The target is the bacterial ribosomal processing cysteine protease Prp.

Target sequence: MLEIRILDKKDAICVRAEGHTGYAEEGKDIVCAGVSALLQTLLMWLAEEYGDRLEVEKRKGFLQVTFPAEEKSRFVFSVFLKGLREIERIYSKHLDIKEVKNDV

Starting nanobody, numbered sequentially along the chain: EVQLVESGGGLVQPGGSLRLSCTTSTSLSNLLSSGWYRQAPGKQRELVASITSDGSINYADSMKGRFTISRDNARNTVFLEMNNLTTEDTAVYYCNAPPRNRRGYKLTYWGQGTQVTVSS

Computed backbone of the complex, before any changes:
Amino acid sequence: MLEIRILDKKDAICVRAEGHTGYAEEGKDIVCAGVSALLQTLLMWLAEEYGDRLEVEKRKGFLQVTFPAEEKSRFVFSVFLKGLREIERIYSKHLDIKEVKNDV
Amino acid sequence: EVQLVESGGGLVQPGGSLRLSCTTSTSLSNLLSSGWYRQAPGKQRELVASITSDGSINYADSMKGRFTISRDNARNTVFLEMNNLTTEDTAVYYCNAPPRNRRGYKLTYWGQGTQVTVSS
């Protein structure tokens, strides 16, 4: 199971991906491939737009991305979130997405 | 992708010493810095010490005089020597390393951590 938690703060959005999709073995996991393509494309756009205001943390089985929340970034993120939600709908045993509007 | 592996944690009595090691999968010259953070139960992760690629060292104020950060560039390893340990030093100690990043965004790799327990 890959878990994606989205923290929508007033001035920032934090996206945390933890775990593995576990749909198939490495190299044949189409769920992993789809999620990776969406996240990598989003990350590329964020990097060009925000530079050093984009923060990325990585470790084995863990990725966290934090970026400024504004009309433009929210719009772009919403497009990628639609794609991620469709993968979750079809492969619900392999991807779980939770959105939180405020930091606890 | 940079992998970090911590070692050297364990159980030690108050007043004791430990040496932590962090081995990186890349040359230390490919990193902006490397360093140590810790997280005690119920507390936020806090800086302990860091060393830049050019050798500049920064310690958290509470660690000065007790902890020493150092490195071995030939072995791609960063060390934390901890002396005069107290029960308040009990935590999971994490190595971190922000690589040189051509795109300019802030990127940091973390290890899985090593447990340090100080008790009698």

All structures and effects described here were computed, by comparing predicted interfaces, and none was measured.

## Design 1: positions 104 and 107

Changing the nanobody's glycine 104 to aspartate and leucine 107 to isoleucine, both in CDR3, was predicted to diminish binding sharply. Gly104 had only grazed the target's Gly51 and Asp52, while Leu107 had rested against its Val56 and Lys58. The variant could not be placed reliably. Repulsion from Asp52 or a poorer fit of the branched isoleucine may have contributed, and the starting design remained the current lead.

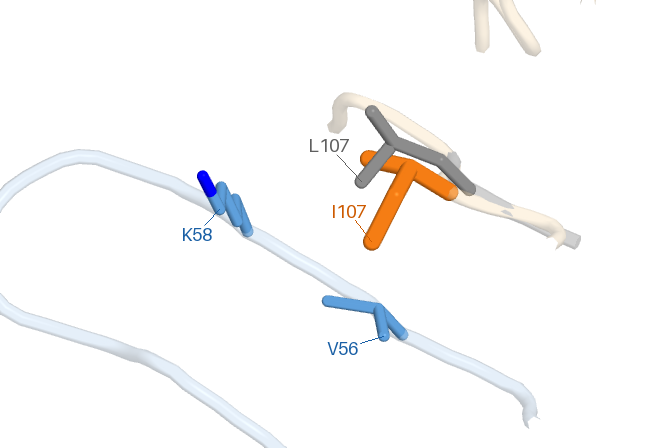
Leucine 107 to isoleucine, overlaid on the earlier pose near Val56 and Lys58, with the old side chain gray, the new one orange and target residues blue. In every panel, a dashed line is a polar contact in that particular model; the text goes by what most predictions agree on, which may be fewer bonds.

## Design 2: position 106

With lysine 106 changed to glycine, computed binding went far down. The binder's Lys106 had made backbone hydrogen bonds with Leu54 and Val56 in a target strand and lain against Glu55. Glycine can form the same bonds, yet no convincing complex emerged. It probably made the segment too flexible, besides removing a positive side chain from beside a glutamate.

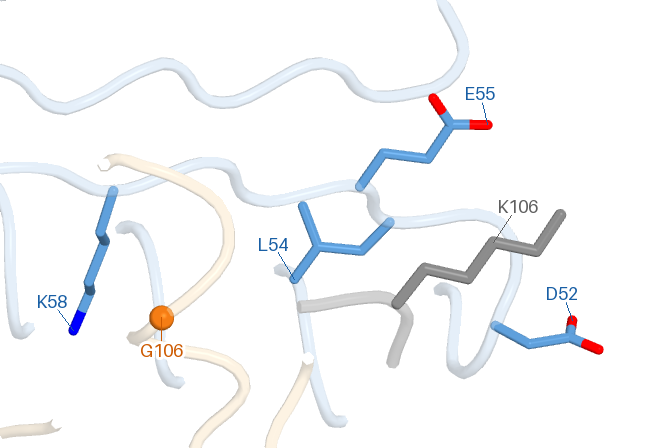
Lysine 106 to glycine, overlaid on the earlier pose near the target's Asp52, Leu54, Glu55 and Lys58.

## Design 3: positions 104 and 109

The edits glycine 104 to glutamine and tyrosine 109 to phenylalanine ranked far worse. The binder's Tyr109, in CDR3, had leaned on the target's Lys58, and phenylalanine gave up only its hydroxyl, while glutamine added bulk at a marginal contact. The old contacts did not explain why the pose became so uncertain.

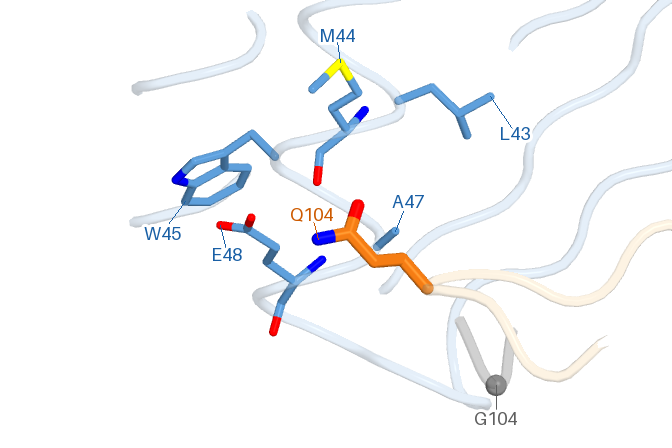
Glycine 104 to glutamine, overlaid on the earlier pose with the target's Leu43, Met44, Ala47 and Glu48.

## Design 4: positions 105 and 109

Changing tyrosine 105 to leucine and tyrosine 109 to tryptophan made the nanobody much less likely to bind, by the model. Its Tyr105, also in CDR3, had covered a nonpolar patch formed by Ala47 of a target helix and Leu54 and Val56 of the strand. No dependable pose remained. Leucine may have covered that patch poorly, or tryptophan may have been too bulky beside the target's Lys58.

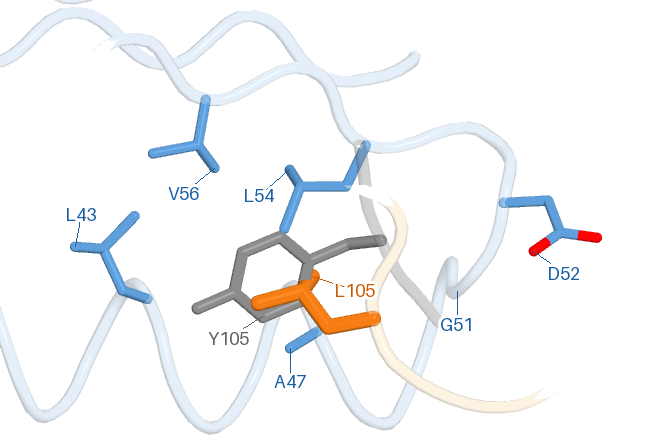
Tyrosine 105 to leucine among the target's Leu43, Ala47, Leu54 and Val56.

## Design 5: position 107

Predicted affinity was far lower after the single edit of leucine 107 to tyrosine. The leucine had fitted against the target's Val56 and Lys58, whose long hydrocarbon stem offers a nonpolar surface. The model found no firm placement with tyrosine, suggesting that a long, rigid ring did not suit that space.

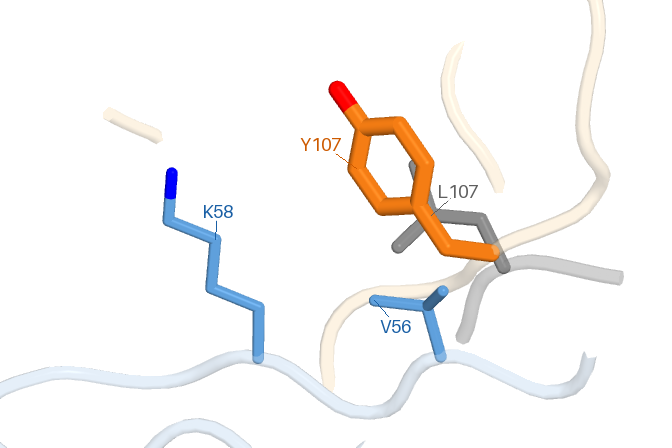
Leucine 107 to tyrosine beside the target's Val56 and Lys58.

## Design 6: positions 105 and 108

Tyrosine 105 to threonine, together with threonine 108 to tyrosine, ranked far below the current lead. The binder's Thr108 had continued the CDR3 backbone pairing, hydrogen bonding to the target's Val56 and Lys58. The edits removed the ring from the nonpolar patch and replaced a residue that favors strands with a much larger one. Either could have caused the loss of a clear pose.

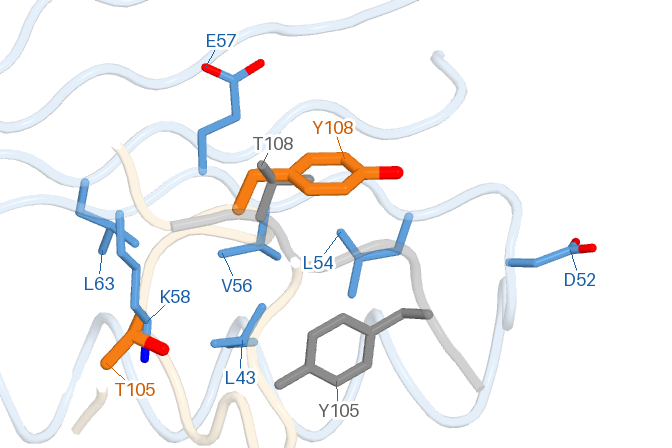
Tyrosine 105 to threonine and threonine 108 to tyrosine, overlaid on the earlier pose along the target's Leu54, Val56, Glu57 and Lys58.

## Design 7: positions 33 and 103

Changing serine 33 to alanine in CDR1 and arginine 103 to tyrosine in CDR3 was predicted to boost binding. Neither original residue had touched the target consistently, nor did Ala33. The new Tyr103, however, settled against Ala47 and Glu48 of the target helix, and the binder's Thr108 gained contact with the target's Glu57. A flat ring covering more of the helix was the likeliest explanation, though an indirect effect of Ala33 could not be excluded. This design became the current lead.

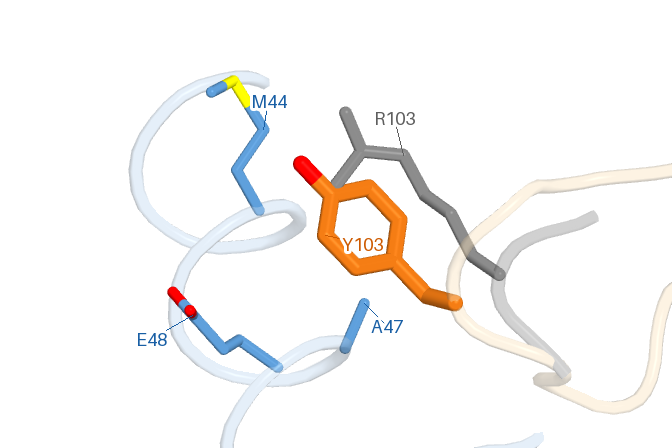
Arginine 103 to tyrosine beside the target's Met44, Ala47 and Glu48.

## Design 8: positions 103 and 105

Computed binding went down steeply with tyrosine 103 changed to glutamine and tyrosine 105 to phenylalanine. Both binder rings had met the target's Ala47, with Tyr103 also reaching Glu48 and Tyr105 reaching Leu54 and Val56. Losing one ring and the other's hydroxyl may have loosened this end of the interface, and the pose could no longer be trusted.

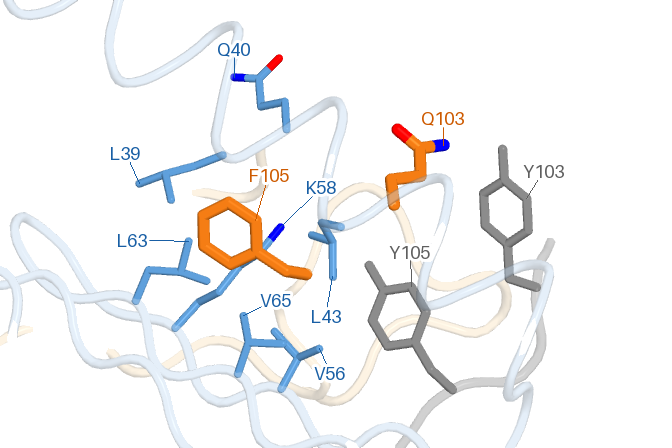
Tyrosine 103 to glutamine and tyrosine 105 to phenylalanine, overlaid on the earlier pose with the target's Leu39, Leu43, Val56 and Leu63.

## Design 9: position 104

The edit glycine 104 to arginine ranked far worse than the current lead. The glycine had merely brushed the target's Gly51 and Asp52, and a positive charge might have complemented that aspartate. Nevertheless, the model could not settle on a complex, and such faint contacts offered no explanation.

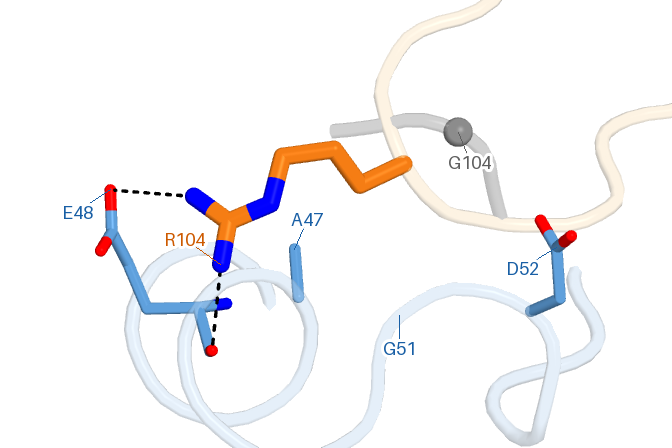
Glycine 104 to arginine near the target's Ala47, Glu48, Gly51 and Asp52.

## Design 10: positions 107 and 108

With leucine 107 changed to valine and threonine 108 to asparagine, the nanobody was far less likely to bind, by the model. These residues had held the target's Val56 to Lys58 stretch through side-chain contact and backbone pairing. Valine has less reach than leucine, and asparagine favors strands less than threonine does, so either might have left the pose unresolved.

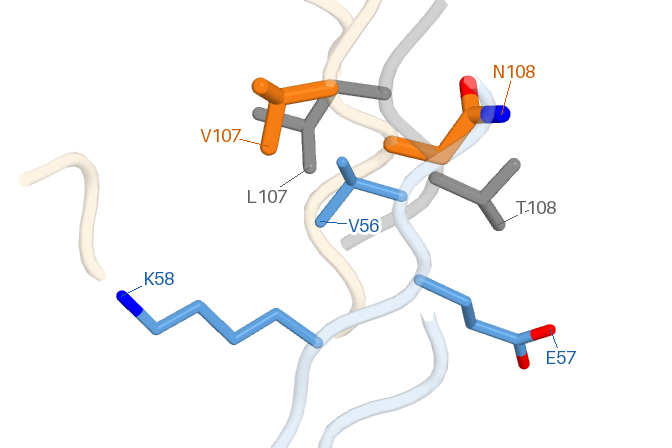
Leucine 107 to valine and threonine 108 to asparagine along the target's Val56, Glu57 and Lys58.

## Design 11: positions 106 and 107

Changing lysine 106 to isoleucine and leucine 107 to glutamate gave a much lower predicted affinity. The edits took a positive charge away from the target's Glu55 and put a negative one where leucine had met its Val56. No reliable pose formed, so any attraction to the target's Lys58 apparently did not compensate.

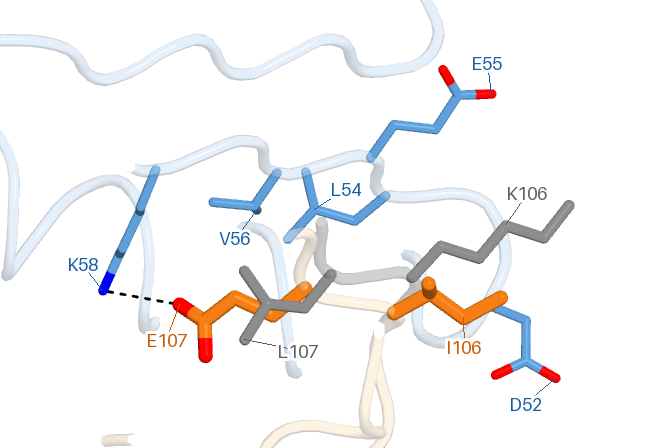
Lysine 106 to isoleucine and leucine 107 to glutamate near the target's Leu54, Glu55, Val56 and Lys58.

## Design 12: position 107

On its own, leucine 107 to valine was predicted to diminish binding greatly. Again there was no credible pose, so this edit was enough to account for design 10. Valine is nonpolar but shorter and branched nearer the backbone, which suggested that the target's Val56 and Lys58 needed leucine's shape as well as its chemistry.

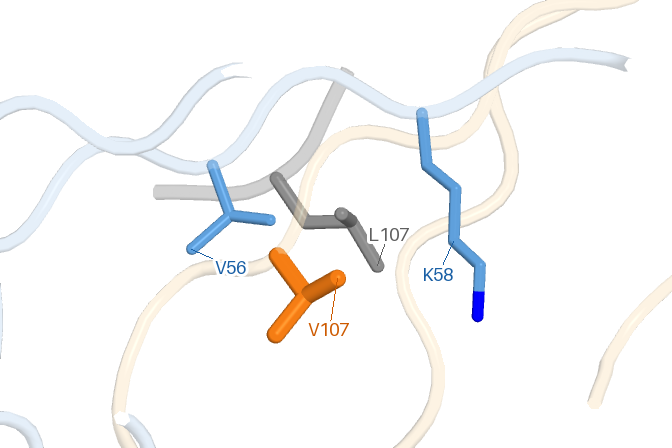
Leucine 107 to valine beside the target's Val56 and Lys58.

## Design 13: positions 98 and 109

Computed binding went up when proline 98 was changed to asparagine and tyrosine 109 to isoleucine. The binder's position 98, early in CDR3, had no lasting target contact before or after. Its Ile109 lay against the target's Lys58 as the tyrosine had, while its Thr108 lost the side contact with the target's Glu57. The contacts therefore did not explain the gain. Isoleucine may have favored the extended backbone, or removing proline may have relaxed the loop. Both edits were carried forward in the current lead.

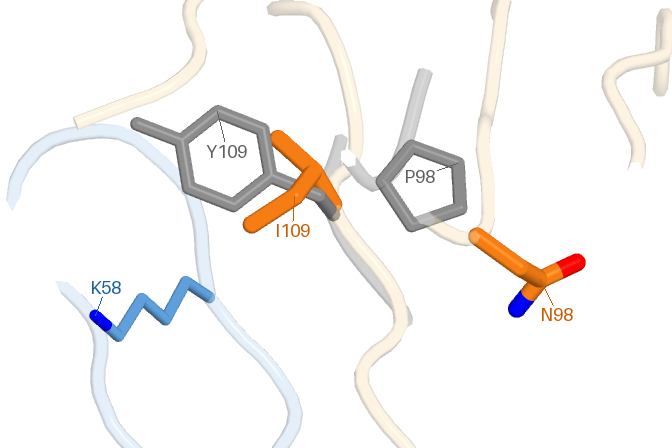
Tyrosine 109 to isoleucine and proline 98 to asparagine, with the target's Lys58.

## Design 14: position 105

Tyrosine 105 to leucine, this time alone, ranked far worse. The tyrosine had spanned the target's Ala47, Leu54 and Val56, and with leucine the model lost its grip on the pose. Being nonpolar was evidently not enough here, probably because a broad ring bridged helix and strand better.

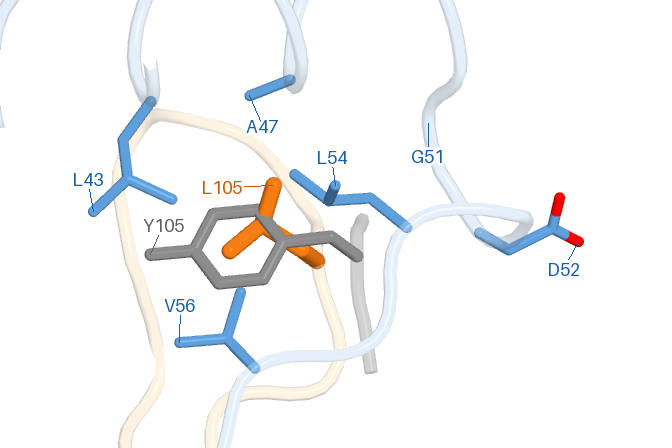
Tyrosine 105 to leucine facing the target's Leu43, Ala47, Leu54 and Val56.

## Design 15: positions 105 and 108

Predicted affinity was much lower with tyrosine 105 changed to tryptophan and threonine 108 to asparagine. The complex was too uncertain to yield new contacts. Tryptophan may have overfilled the patch around the target's Ala47, Leu54 and Val56, although asparagine could also have weakened the backbone pairing.

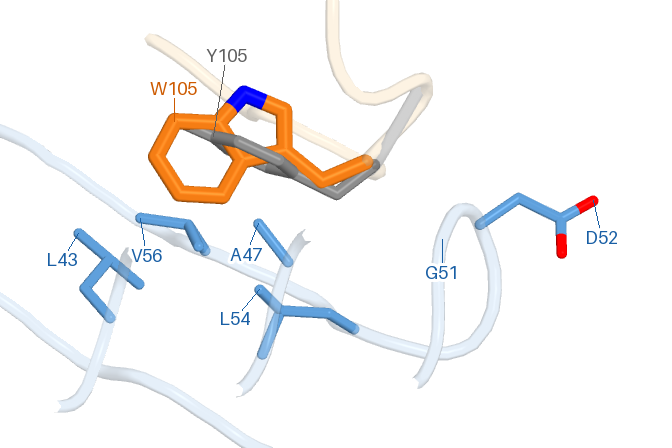
Tyrosine 105 to tryptophan near the target's Leu43, Ala47, Leu54 and Val56.

## Design 16: positions 105 and 106

The edits tyrosine 105 to asparagine and lysine 106 to histidine made binding far less likely, by the model. A small polar group replaced the ring on the nonpolar patch, and a shorter, mostly neutral side chain replaced the lysine beside the target's Glu55. Both were plausible reasons why no well-defined pose survived.

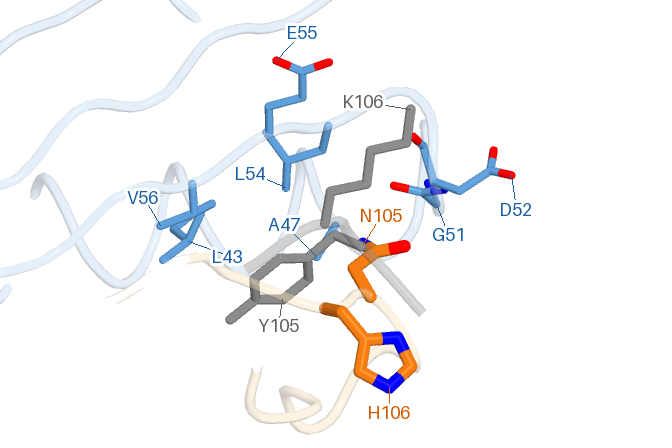
Tyrosine 105 to asparagine and lysine 106 to histidine, overlaid on the earlier pose near the target's Ala47, Leu54, Glu55 and Val56.

## Design 17: positions 106 and 109

Changing lysine 106 to leucine and isoleucine 109 to aspartate sent computed binding far down, with no trustworthy pose. Leucine removed the charge next to the target's Glu55. Aspartate might have attracted the target's Lys58, but it gave up the nonpolar contact with that residue and suits strands poorly. Their effects could not be separated.

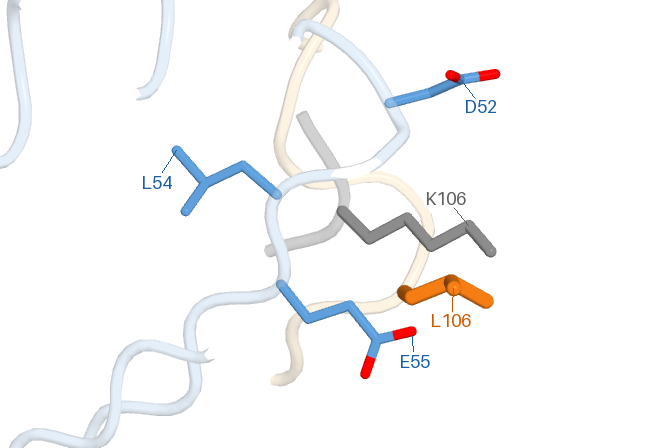
Lysine 106 to leucine, overlaid on the earlier pose near the target's Asp52, Leu54 and Glu55.

## Design 18: positions 105 and 108

Tyrosine 105 to phenylalanine with threonine 108 to asparagine ranked worse, though the pose held. The binder's Phe105 still covered the target's Ala47, Leu54 and Val56. Its Asn108 kept the backbone bonds to Val56 and Lys58, and also lay against and hydrogen bonded to the target's Glu57. Meanwhile, the framework residue Trp110 stopped resting on Glu57. The new bond may have come at the expense of that contact, or the missing hydroxyl at 105 may have mattered. The current lead was unchanged.

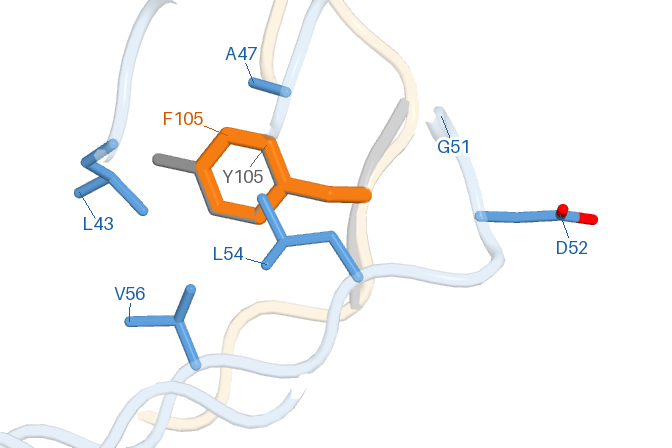
Tyrosine 105 to phenylalanine among the target's Leu43, Ala47, Leu54 and Val56.

## Design 19: position 104

Glycine 104 to arginine, now made with Asn98 and Ile109 in place, was predicted to boost binding. Like the glycine, Arg104 only skimmed the target's Gly51 and Asp52, so direct contacts did not explain the gain. A loose attraction to this acidic surface was possible. Since the same edit had ranked far worse in design 9, its effect seemed to depend on the rest of CDR3. It was kept in the current lead.

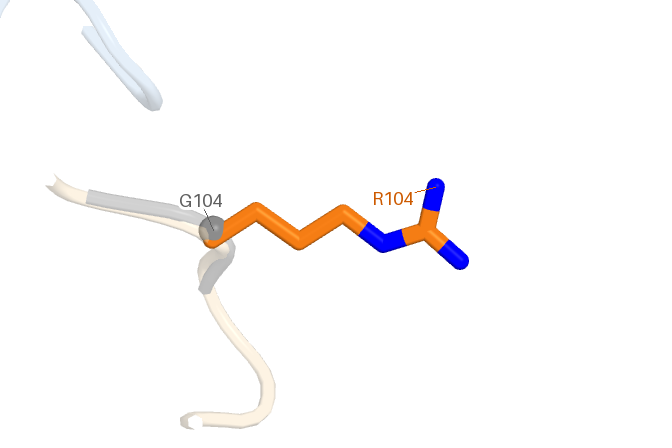
Glycine 104 to arginine, with no target residue close enough to be drawn.

## Final design and target preferences

Design 19 was the best overall and ranked far better than the start, with a confidently predicted interface. It carried serine 33 to alanine, proline 98 to asparagine, arginine 103 to tyrosine, glycine 104 to arginine and tyrosine 109 to isoleucine.

Final sequence: EVQLVESGGGLVQPGGSLRLSCTTSTSLSNLLASGWYRQAPGKQRELVASITSDGSINYADSMKGRFTISRDNARNTVFLEMNNLTTEDTAVYYCNANPRNRYRYKLTIWGQGTQVTVSS

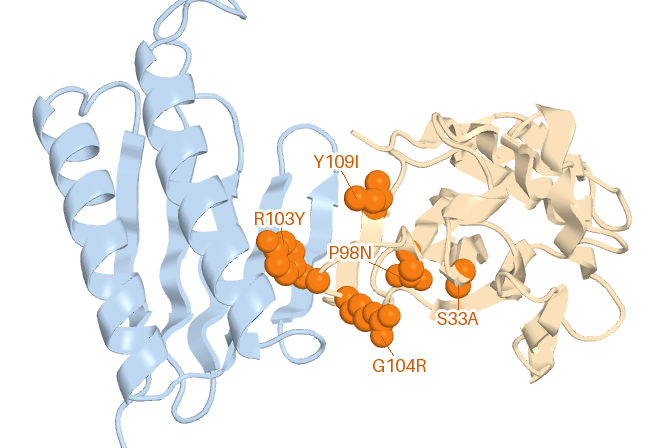
The whole final complex, with the target pale blue, the binder pale orange and side chains that differ from the start as orange spheres.

The predictions favored an extended binder segment paired with the target's Leu54 to Lys58 strand, through the backbones of Lys106, Thr108 and Trp110. Trp110 also hydrogen bonded to and rested on the target's Glu57, and the framework's Gln112 reached its Lys60, though neither was varied. A starting salt bridge between the binder's Arg45 and the target's Glu57 was absent from the final interface.

Among side chains, the model preferred tyrosine at binder position 105 on the nonpolar patch, lysine at 106 beside the target's Glu55, leucine at 107 against its Val56 and Lys58, and threonine at 108. Every design that altered these positions ranked worse. The clearest edits to avoid, each tested alone, were leucine at 105, glycine at 106, and valine or tyrosine at 107.

The predicted gains came from outside that core, with tyrosine at binder position 103 on the target helix and isoleucine at 109 on the target's Lys58, each introduced alongside another edit. Arginine at 104 was favored only once Asn98 and Ile109 were present.